Supplementary note: side-chain changes in an antibody Fv at a mixed charged and aromatic site

The site poses a mixed chemical problem. Basic residues (R82, K84, R106) lie within reach of acidic ones (D68, D110, E147), while Y6, F11, H109, F155 and P158 offer aromatic or nonpolar surface. A binder must pair its charges correctly and still cover the greasy patches. The target is a DUF695 domain-containing protein from Hyphomicrobiales; the binder is an antibody Fv with a heavy and a light chain. All structures and outcomes here are computed by a model, and no assay has tested them. Antibody residues are numbered sequentially along each chain. Each round alters the incumbent, meaning the best design so far.

Target sequence: MRKHSYFASRFREGWPGLAEMEPYFLAPSGKRWFFETRNDSAGLTVEGVDGTGHFEPTDRRRIAIHLDMWGHPELGVQLTYRKKGGGHDETFYSTGDLSRLDEHVRSLHDTLLPVGLFISYEDAWKAVKEFIATNGERPKSIAWVEEEALPAGTFPAP

Starting design, heavy then light chain: VH: QVQLVQSGSELKKPGASVRISCKASGYTFTASRMNWVRQAPGQGLEWMGWINRDTGETTYAQAFTGRFVFSLDTSVNTAYLQINSLEAGDTAVYYCARANPRIPRAFSYWGQGTLVTVSS VL: QSALTQPPSASGSPGQSVTISCTGTSSDVGNLYFLSWYQQHPGSAPKLIIYEVMKWQSGVPDRFSGSKSGNTASLTVSGLQAEDEADYYCSSEIEALVYVFGGGTKLTVL

Predicted starting complex, target first:
Amino acid sequence: MRKHSYFASRFREGWPGLAEMEPYFLAPSGKRWFFETRNDSAGLTVEGVDGTGHFEPTDRRRIAIHLDMWGHPELGVQLTYRKKGGGHDETFYSTGDLSRLDEHVRSLHDTLLPVGLFISYEDAWKAVKEFIATNGERPKSIAWVEEEALPAGTFPAP
Amino acid sequence: QVQLVQSGSELKKPGASVRISCKASGYTFTASRMNWVRQAPGQGLEWMGWINRDTGETTYAQAFTGRFVFSLDTSVNTAYLQINSLEAGDTAVYYCARANPRIPRAFSYWGQGTLVTVSS
Amino acid sequence: QSALTQPPSASGSPGQSVTISCTGTSSDVGNLYFLSWYQQHPGSAPKLIIYEVMKWQSGVPDRFSGSKSGNTASLTVSGLQAEDEADYYCSSEIEALVYVFGGGTKLTVL
């Protein structure tokens, strides 16, 4: 298994320690997610899971998992769990208030993010800790919705 | 269908100026930034910077500060690249490019390119 | 000098696999997390084929694949075909909304 991360505008091999990540989620309001650092996203990746680590990095049978995160100063965090390779092509989103899937906020990169997929910072932190403790399993501490189950128009066309 | 259509090729003398247009068409764009990319003959791609359609804000890569000017005419959904005081080294194909907001860190849409030739 | 280094050329015979590398030249280019690959045929604009290291654009054949190890990203073209002969560029966001391209690799199908 190989792990990579993007946190605090830093790319690195491996995942950060919990103490390093904690301020993203638990610092006082206005200090979370470092929006003053010109970035509103973070992510954890792991490759070669489920016994596929012996395949070459470019082999499509090698399974990779991404936990991508978009922070918002008021709404919390949208989590996206993706598993790809070895016949997998799965995308799941954190589930907040599904009555608000037609409301959107705009990321730094102009991505329209459904408000209904944001969860609290505290719930996102629990999920991230679980993801780390399980080496990339989809966290069970929060609700998820599969991409294919979302209503048409949840992610507006460009 | 999103399309970026650029103005035709230009032949210029050193010291002249040129203005390249890039007209966007299709459905409503949500991505706000138009990027410009240079490719000198036989050379690679070089990111020049962007202009934000919504705010007019610009960012230029270090090599492109000074003589290169991005501008907009939002009434005709068109971005412009102006190159002042042309030099022989400005001979290149110039592309406009945009992200798809669903793929926000890559350029999904490209103009066809505009060849600018600067010769004495 | 580009912050992303590619070999200037690569070649393979039809049906073989070819791997093109893209290496960050400093620790600050660890932004390979958001690395993309573009294909450019002569006389045409670049076309996005791979984004975020290993995700491919709609309509791209699945014989194209991407990976990353340390400071090196790789594009692999398996089952090589004549139409794969093109120039290939990696690109990365090195800061939010700031981009760089690799020097490009000319892929020849023998």
């Amino acid at each position: 298994m190989r792990k990579h991360s993007y946190f605090a505008s830093r790319f690195r091999e491996g995942w950060p320690g919990l103490a390093e990540m904690e301020p993203y989620f638990l610092a006082p309001s206005g200090k979370r997610w470092f929006f003053e650092t010109r970035n509103d996203s973070a992510g954890l990746t792991v490759e070669g899971v489920d016994g596929t680590g012996h395949f070459e990095p470019t082999d499509r049978r090698r399974i990779a998992i991404h936990l991508d995160m978009w922070g918002h100063p008021e709404l919390g965090v949208q989590l996206t769990y993706r598993k790809k390779g070895g016949g997998h092509d799965e995308t799941f989103y954190s589930t907040g208030d599904l009555s608000r899937l037609d409301e959107h906020v705009r990321s730094l990169h102009d991505t329209l993010l459904p408000v209904g997929l944001f969860i609290s910072y505290e719930d996102a932190w629990k999920a991230v800790k679980e993801f780390i403790a399980t080496n990339g399993e989809r966290p069970k501490s929060i609700a998820w919705v599969e991409e294919e189950a979302l209503p048409a128009g949840t992610f507006p066309a460009p | 269908q999103v399309q970026l259509v650029q103005s035709g090729s230009e032949l210029k003398k050193p010291g002249a100026s040129v203005r390249i247009s890039c007209k966007a068409s299709g459905y409503t764009f949500t991505a706000s930034r138009m990027n410009w990319v240079r490719q000198a003959p036989g050379q690679g791609l070089e990111w020049m910077g962007w202009i934000n359609r919504d705010t007019g804000e610009t960012t230029y890569a270090q090599a492109f500060t000074g003589r290169f000017v991005f501008s907009l005419d939002t009434s005709v959904n068109t971005a412009y690249l102006q190159i002042n005081s042309l030099e022989a080294g400005d001979t290149a194909v110039y592309y406009c490019a945009r992200a798809n907001p669903r793929i926000p860190r890559a350029f999904s849409y490209w103009g066809q390119g505009t060849l600018v030739t600067v010769s004495s | 000098q580009s912050a992303l280094t590619q070999p200037p050329s690569a070649s393979g015979s039809p049906g073989q696999s070819v791997t093109i590398s893209c290496t960050g030249t400093s620790s600050d280019v660890g932004n390979l997390y958001f690395l993309s690959w573009y294909q450019q045929h002569p006389g045409s604009a670049p076309k996005l084929i791979i984004y975020e290291v290993m995700k491919w654009q709609s309509g791209v054949p699945d014989r194209f694949s991407g990976s990353k190890s340390g400071n090196t990203a790789s594009l692999t073209v398996s089952g090589l075909q004549a139409e794969d002969e093109a120039d290939y560029y990696c690109s990365s966001e090195i800061e939010a909304l700031v981009y760089v391209f690799g020097g490009g690799t000319k892929l020849t199908v023998l």

1. The first round makes the change light K55F, in CDR-L2; relative to the starting design, predicted binding improves, and F55 is carried forward. K55 sits close to target R82, a pairing of like charges. F55 instead packs against H66, R82 and K84. A plausible reason is that an uncharged aromatic ring removes the repulsion and adds contact surface. Elsewhere, heavy R102 gains a salt bridge with E147 and an H-bond to Y93.

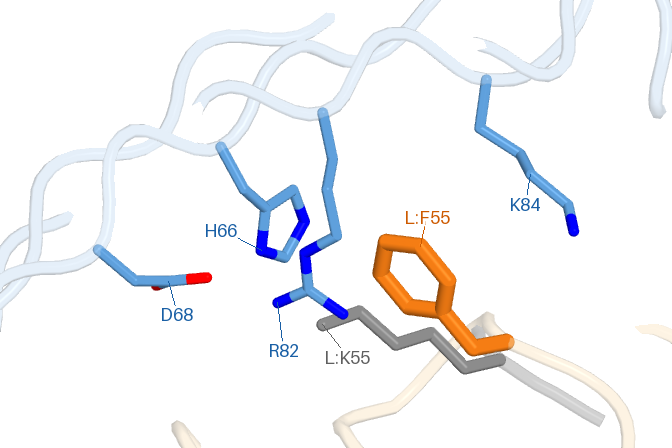
Close-up of light K55F, with the old side chain in gray, the new one in orange and target residues H66, D68, R82 and K84 in blue. Dashes in these pictures mark polar contacts in a single prediction; the discussion ignores those that don't recur across predictions.

2. This round pairs heavy P104S with heavy R105D, both in CDR-H3. Against the incumbent, the pair is predicted to leave a far poorer binder, so neither change is kept. P104 packs against target H109, and S104 makes no lasting contact. R105 H-bonds to N39 and S41 and also covers H109, whereas D105 only grazes H109. The shorter side chains probably reach less of the target, but the round cannot divide the loss between them.

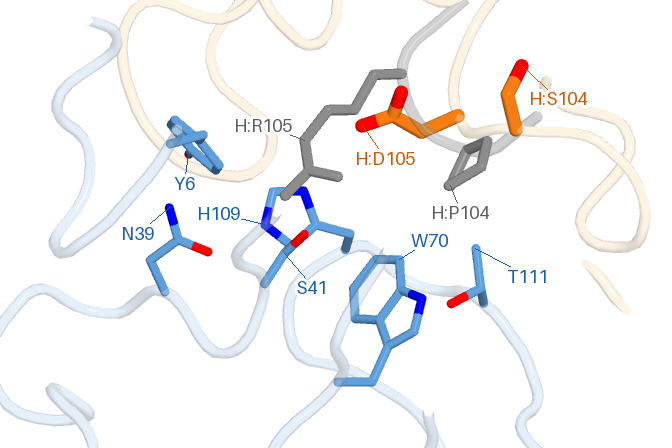
Close-up of heavy R105D and heavy P104S, with target residues Y6, N39, S41, W70, H109 and T111.

3. The change is light L32I, in CDR-L1, and its predicted affinity shows no real departure from the incumbent, which stays in place. L32 lies at the margin of the interface, brushing target F11, and I32 loses even that. Swapping one nonpolar side chain for another of the same size probably matters little where so little contact is at stake.

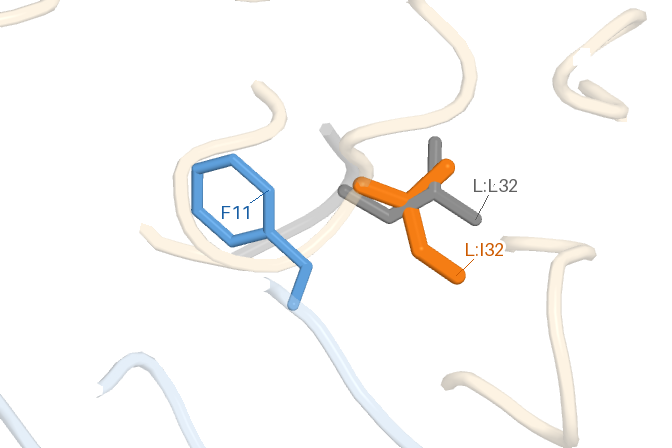
Close-up of light L32I, with target residue F11.

4. Heavy P101R, in CDR-H3, is combined with light Y51P, in the framework. Probably the pair leaves the antibody binding the target less tightly, and the incumbent stands. P101 makes a backbone H-bond to T111 and packs against P158; R101 gives up both and lies against F155. Light Y51 has only a slight contact with R82, which P51 lacks. Heavy R33 also loses its salt bridge with D110, and R102 its H-bond to Y93. One inference is that another positive charge in CDR-H3 disturbs the neighboring arginines, though the two changes are not separated.

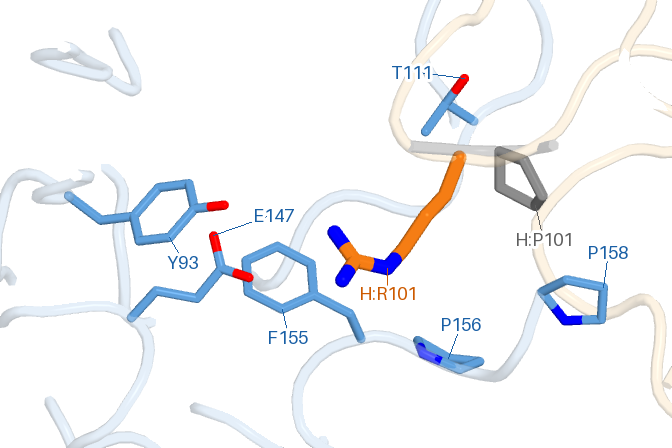
Close-up of heavy P101R, with target residues Y93, T111, E147, F155, P156 and P158.

5. It is heavy S32M, in CDR-H1, together with heavy R105Y, in CDR-H3, that is assessed here, and the predicted binding is weaker than that of the incumbent, which is retained. S32 H-bonds to target D110, while M32 merely packs against it. Y105 keeps the H-bond to S41 and the contact with H109 and adds W70, but loses N39. A nonpolar methionine probably suits the acidic D110 poorly; how much Y105 contributes is unknown.

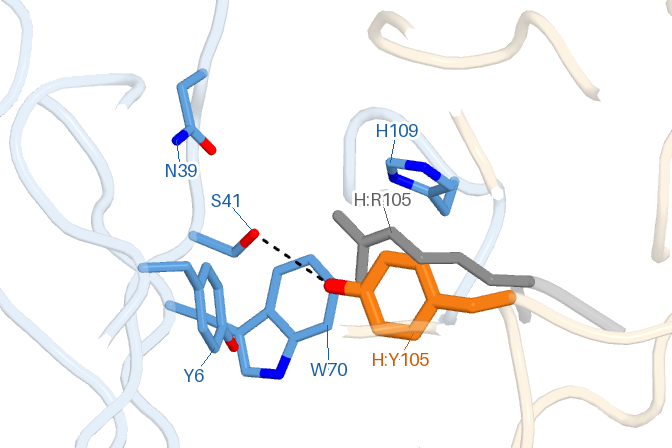
Close-up of heavy R105Y, with target residues Y6, N39, S41, W70 and H109.

6. The single change heavy P101S, modelled in complex with the target, seemingly gives a stronger binder and becomes the incumbent. S101 keeps the backbone H-bond to T111. It trades the packing of P101 against P158 for a side-chain H-bond to the backbone of P156. The likely benefit is a small polar group that can satisfy the target's backbone.

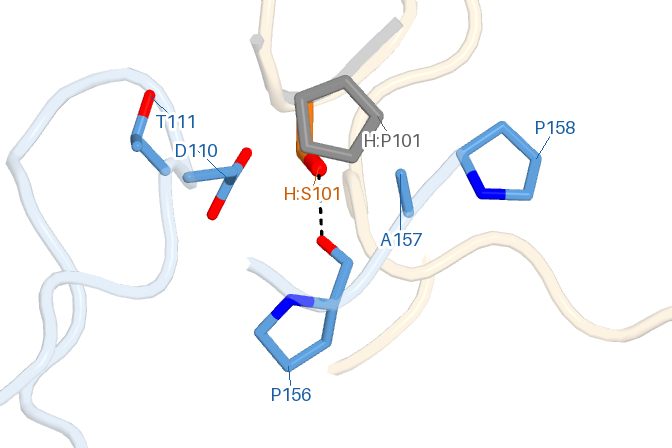
Close-up of heavy P101S, with target residues D110, T111, P156, A157 and P158.

7. Three heavy-chain changes come together: Y27W and S32K in CDR-H1, and S101Y in CDR-H3. Relative to the incumbent, predicted binding deteriorates, and none is kept. W27 shifts its packing from P158 to A157. K32 still touches D110 but has lost the H-bonds of S32 and lies near R106, a like charge. Y101 keeps the H-bonds of S101 and adds packing against F155, P156 and P158, so its own contacts do not explain the decline. Repulsion between K32 and R106 may contribute, but the round does not isolate it.

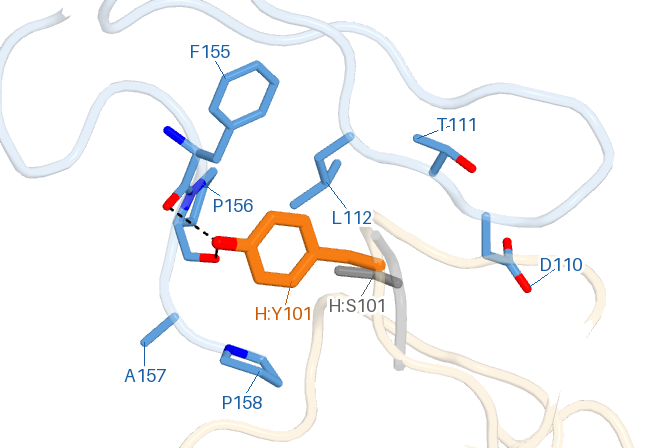
Close-up of heavy S101Y, with target residues D110, T111, L112, F155, P156, A157 and P158.

8. Against the incumbent, light Y33L, in CDR-L1, is predicted to leave a far poorer binder, and Y33 stays. Y33 packs against S5, Y6, F11, G43 and T45 and H-bonds to D68 and the backbone of L44. L33 retains only Y6 and F11. The inference is that a purely nonpolar side chain is poorly placed where a polar group had been bonding.

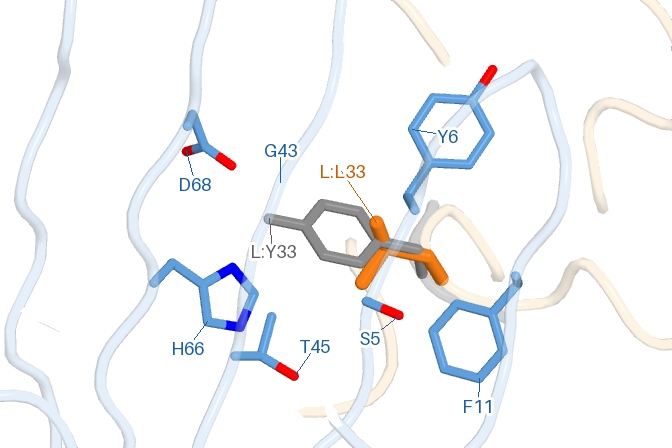
Close-up of light Y33L, with target residues S5, Y6, F11, G43, T45, H66 and D68.

9. For light A96F, in CDR-L3, the predicted affinity is about that of the incumbent, and the change is not adopted. A96 only skims R38 and L108; F96 packs against both and against H109. Meanwhile heavy R33 loses its H-bond to the backbone of L108, and light E93 its contact with H109. The larger ring's added surface may be offset by these losses.

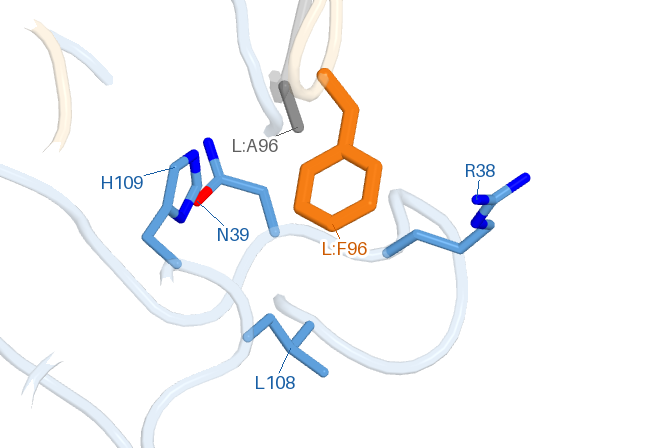
Close-up of light A96F, with target residues R38, N39, L108 and H109.

10. Here heavy S101P and heavy R105H join light A96F, and probably the antibody binds the target about as tightly as the incumbent, which remains. P101 packs against T111 and P158 but loses both H-bonds of S101. H105 keeps its packing against H109 without the H-bond to S41. F96 covers N39, L108 and H109. Gains and losses may cancel, but the combination does not show which change does what.

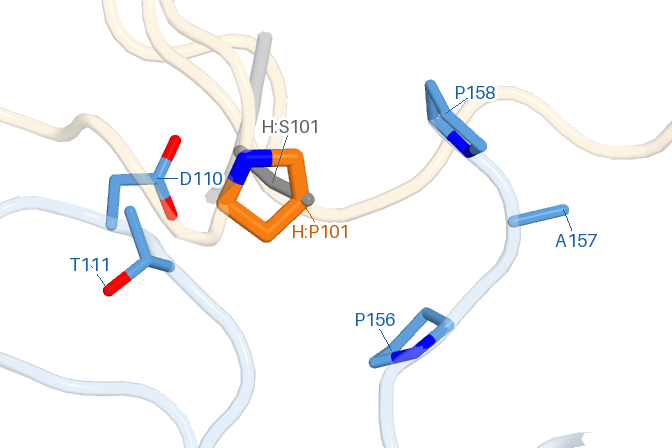
Close-up of heavy S101P, with target residues D110, T111, P156, A157 and P158.

11. It is heavy R105H with light Q57A, in CDR-L2, that is assessed here, and the predicted binding is stronger than that of the incumbent; both changes are carried forward. H105 keeps the H-bond to S41 and the packing against H109, losing only the H-bond of R105 to H109. Light position 57 has no lasting contact before or after. Histidine, both aromatic and polar, plausibly suits this spot, though the pair is untested separately. Heavy D54 also gains a salt bridge with R106.

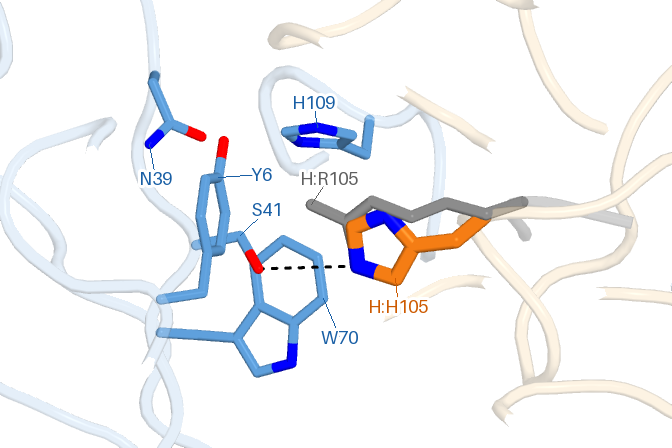
Close-up of heavy R105H, with target residues Y6, N39, S41, W70 and H109.

12. The light G30D variant, changed in CDR-L1 and modelled in complex with the target, is seemingly a weaker binder, and G30 is retained. G30 comes only marginally near F11, and D30 makes no lasting contact. The contacts do not explain the result.

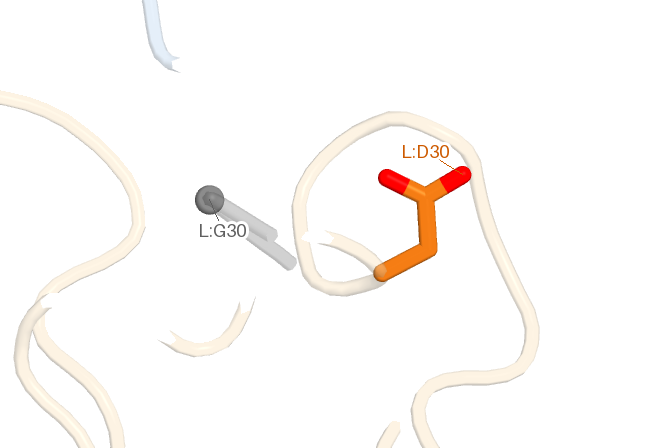
Close-up of light G30D, with the old binder laid onto the new pose and no target residue close enough to be drawn.

13. Heavy S32Y, in CDR-H1, and heavy R53G, in CDR-H2, accompany light A96F. Relative to the incumbent, predicted binding improves, and all three are carried forward. Y32 packs against D110 and H-bonds to the backbone of P158, where S32 only H-bonds to D110. Position 53 has no lasting contact either way. F96 adds L108 and H109 to the N39 contact of A96. The two aromatic rings probably help by covering more surface, but credit cannot be divided. The salt bridge from D54 to R106 is lost.

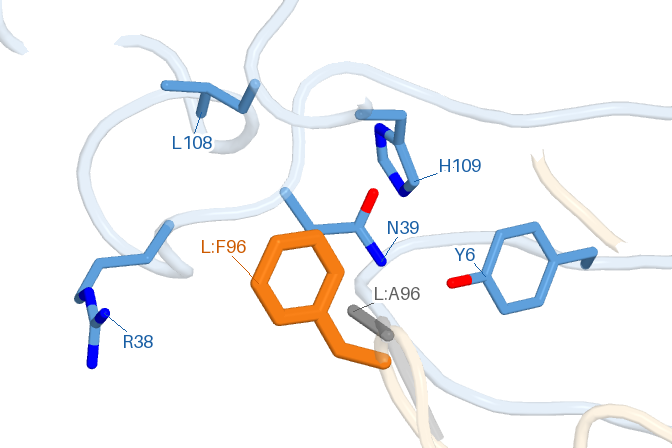
Close-up of light A96F, with target residues Y6, R38, N39, L108 and H109.

14. Against the incumbent, heavy Y109F, in CDR-H3, with light Y33S is predicted to leave an essentially unchanged binder, and neither change is adopted. F109 keeps the packing of Y109 against P158. S33 retains only F11, giving up the wide packing of Y33 and its H-bonds to the backbone of G43 and L44. So large a loss of contact without a predicted penalty is not explained by the contacts.

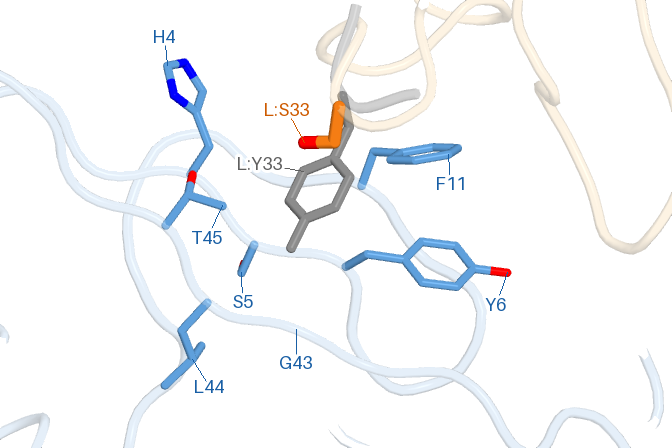
Close-up of light Y33S, with target residues H4, S5, Y6, F11, G43, L44 and T45.

The best design overall is therefore the one from round 13, predicted to bind far better than the starting design. It carries heavy S32Y, R53G, P101S and R105H, and light K55F, Q57A and A96F.

Final design, heavy then light chain: VH: QVQLVQSGSELKKPGASVRISCKASGYTFTAYRMNWVRQAPGQGLEWMGWINGDTGETTYAQAFTGRFVFSLDTSVNTAYLQINSLEAGDTAVYYCARANSRIPHAFSYWGQGTLVTVSS VL: QSALTQPPSASGSPGQSVTISCTGTSSDVGNLYFLSWYQQHPGSAPKLIIYEVMFWASGVPDRFSGSKSGNTASLTVSGLQAEDEADYYCSSEIEFLVYVFGGGTKLTVL

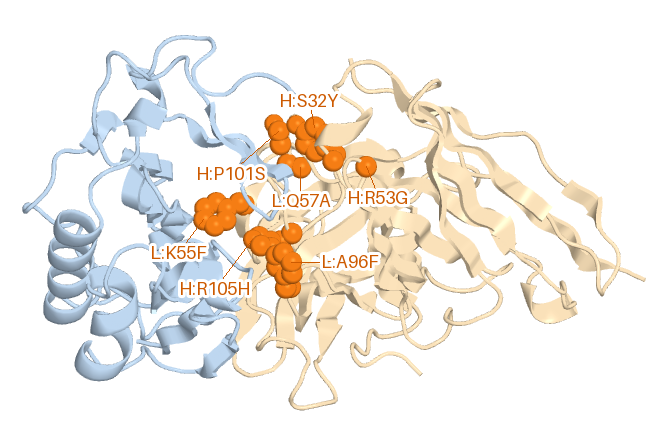
The whole final complex, with the target in pale blue, the binder in pale orange and the side chains that differ from the start as orange spheres.

What this target wants from a binder, as far as the predictions go, is charge pairing at a few points and compact or aromatic side chains between them. In the final model, heavy R33 pairs with D110 and heavy R102 with E147; neither was varied, so their importance is inferred from contacts alone. Light 55 favors an aromatic ring over a lysine facing R82, and heavy 101 favors serine over proline, both shown by single changes. Arginine and tyrosine at 101 appear only in declining combinations.

Other preferences are less certain. Heavy 105 favors histidine and heavy 32 tyrosine, each within a winning combination; the aspartate and tyrosine tried at 105, and the methionine and lysine tried at 32, all came in losing ones. Phenylalanine at light 96 is neutral alone and useful at most in company. At light 33, leucine is best avoided, while serine is tolerated alongside heavy Y109F. Light G30 is best left alone. The predictions also advise against placing further positive charge near R82 or R106, and against trimming heavy 104 and 105 together to small or acidic side chains.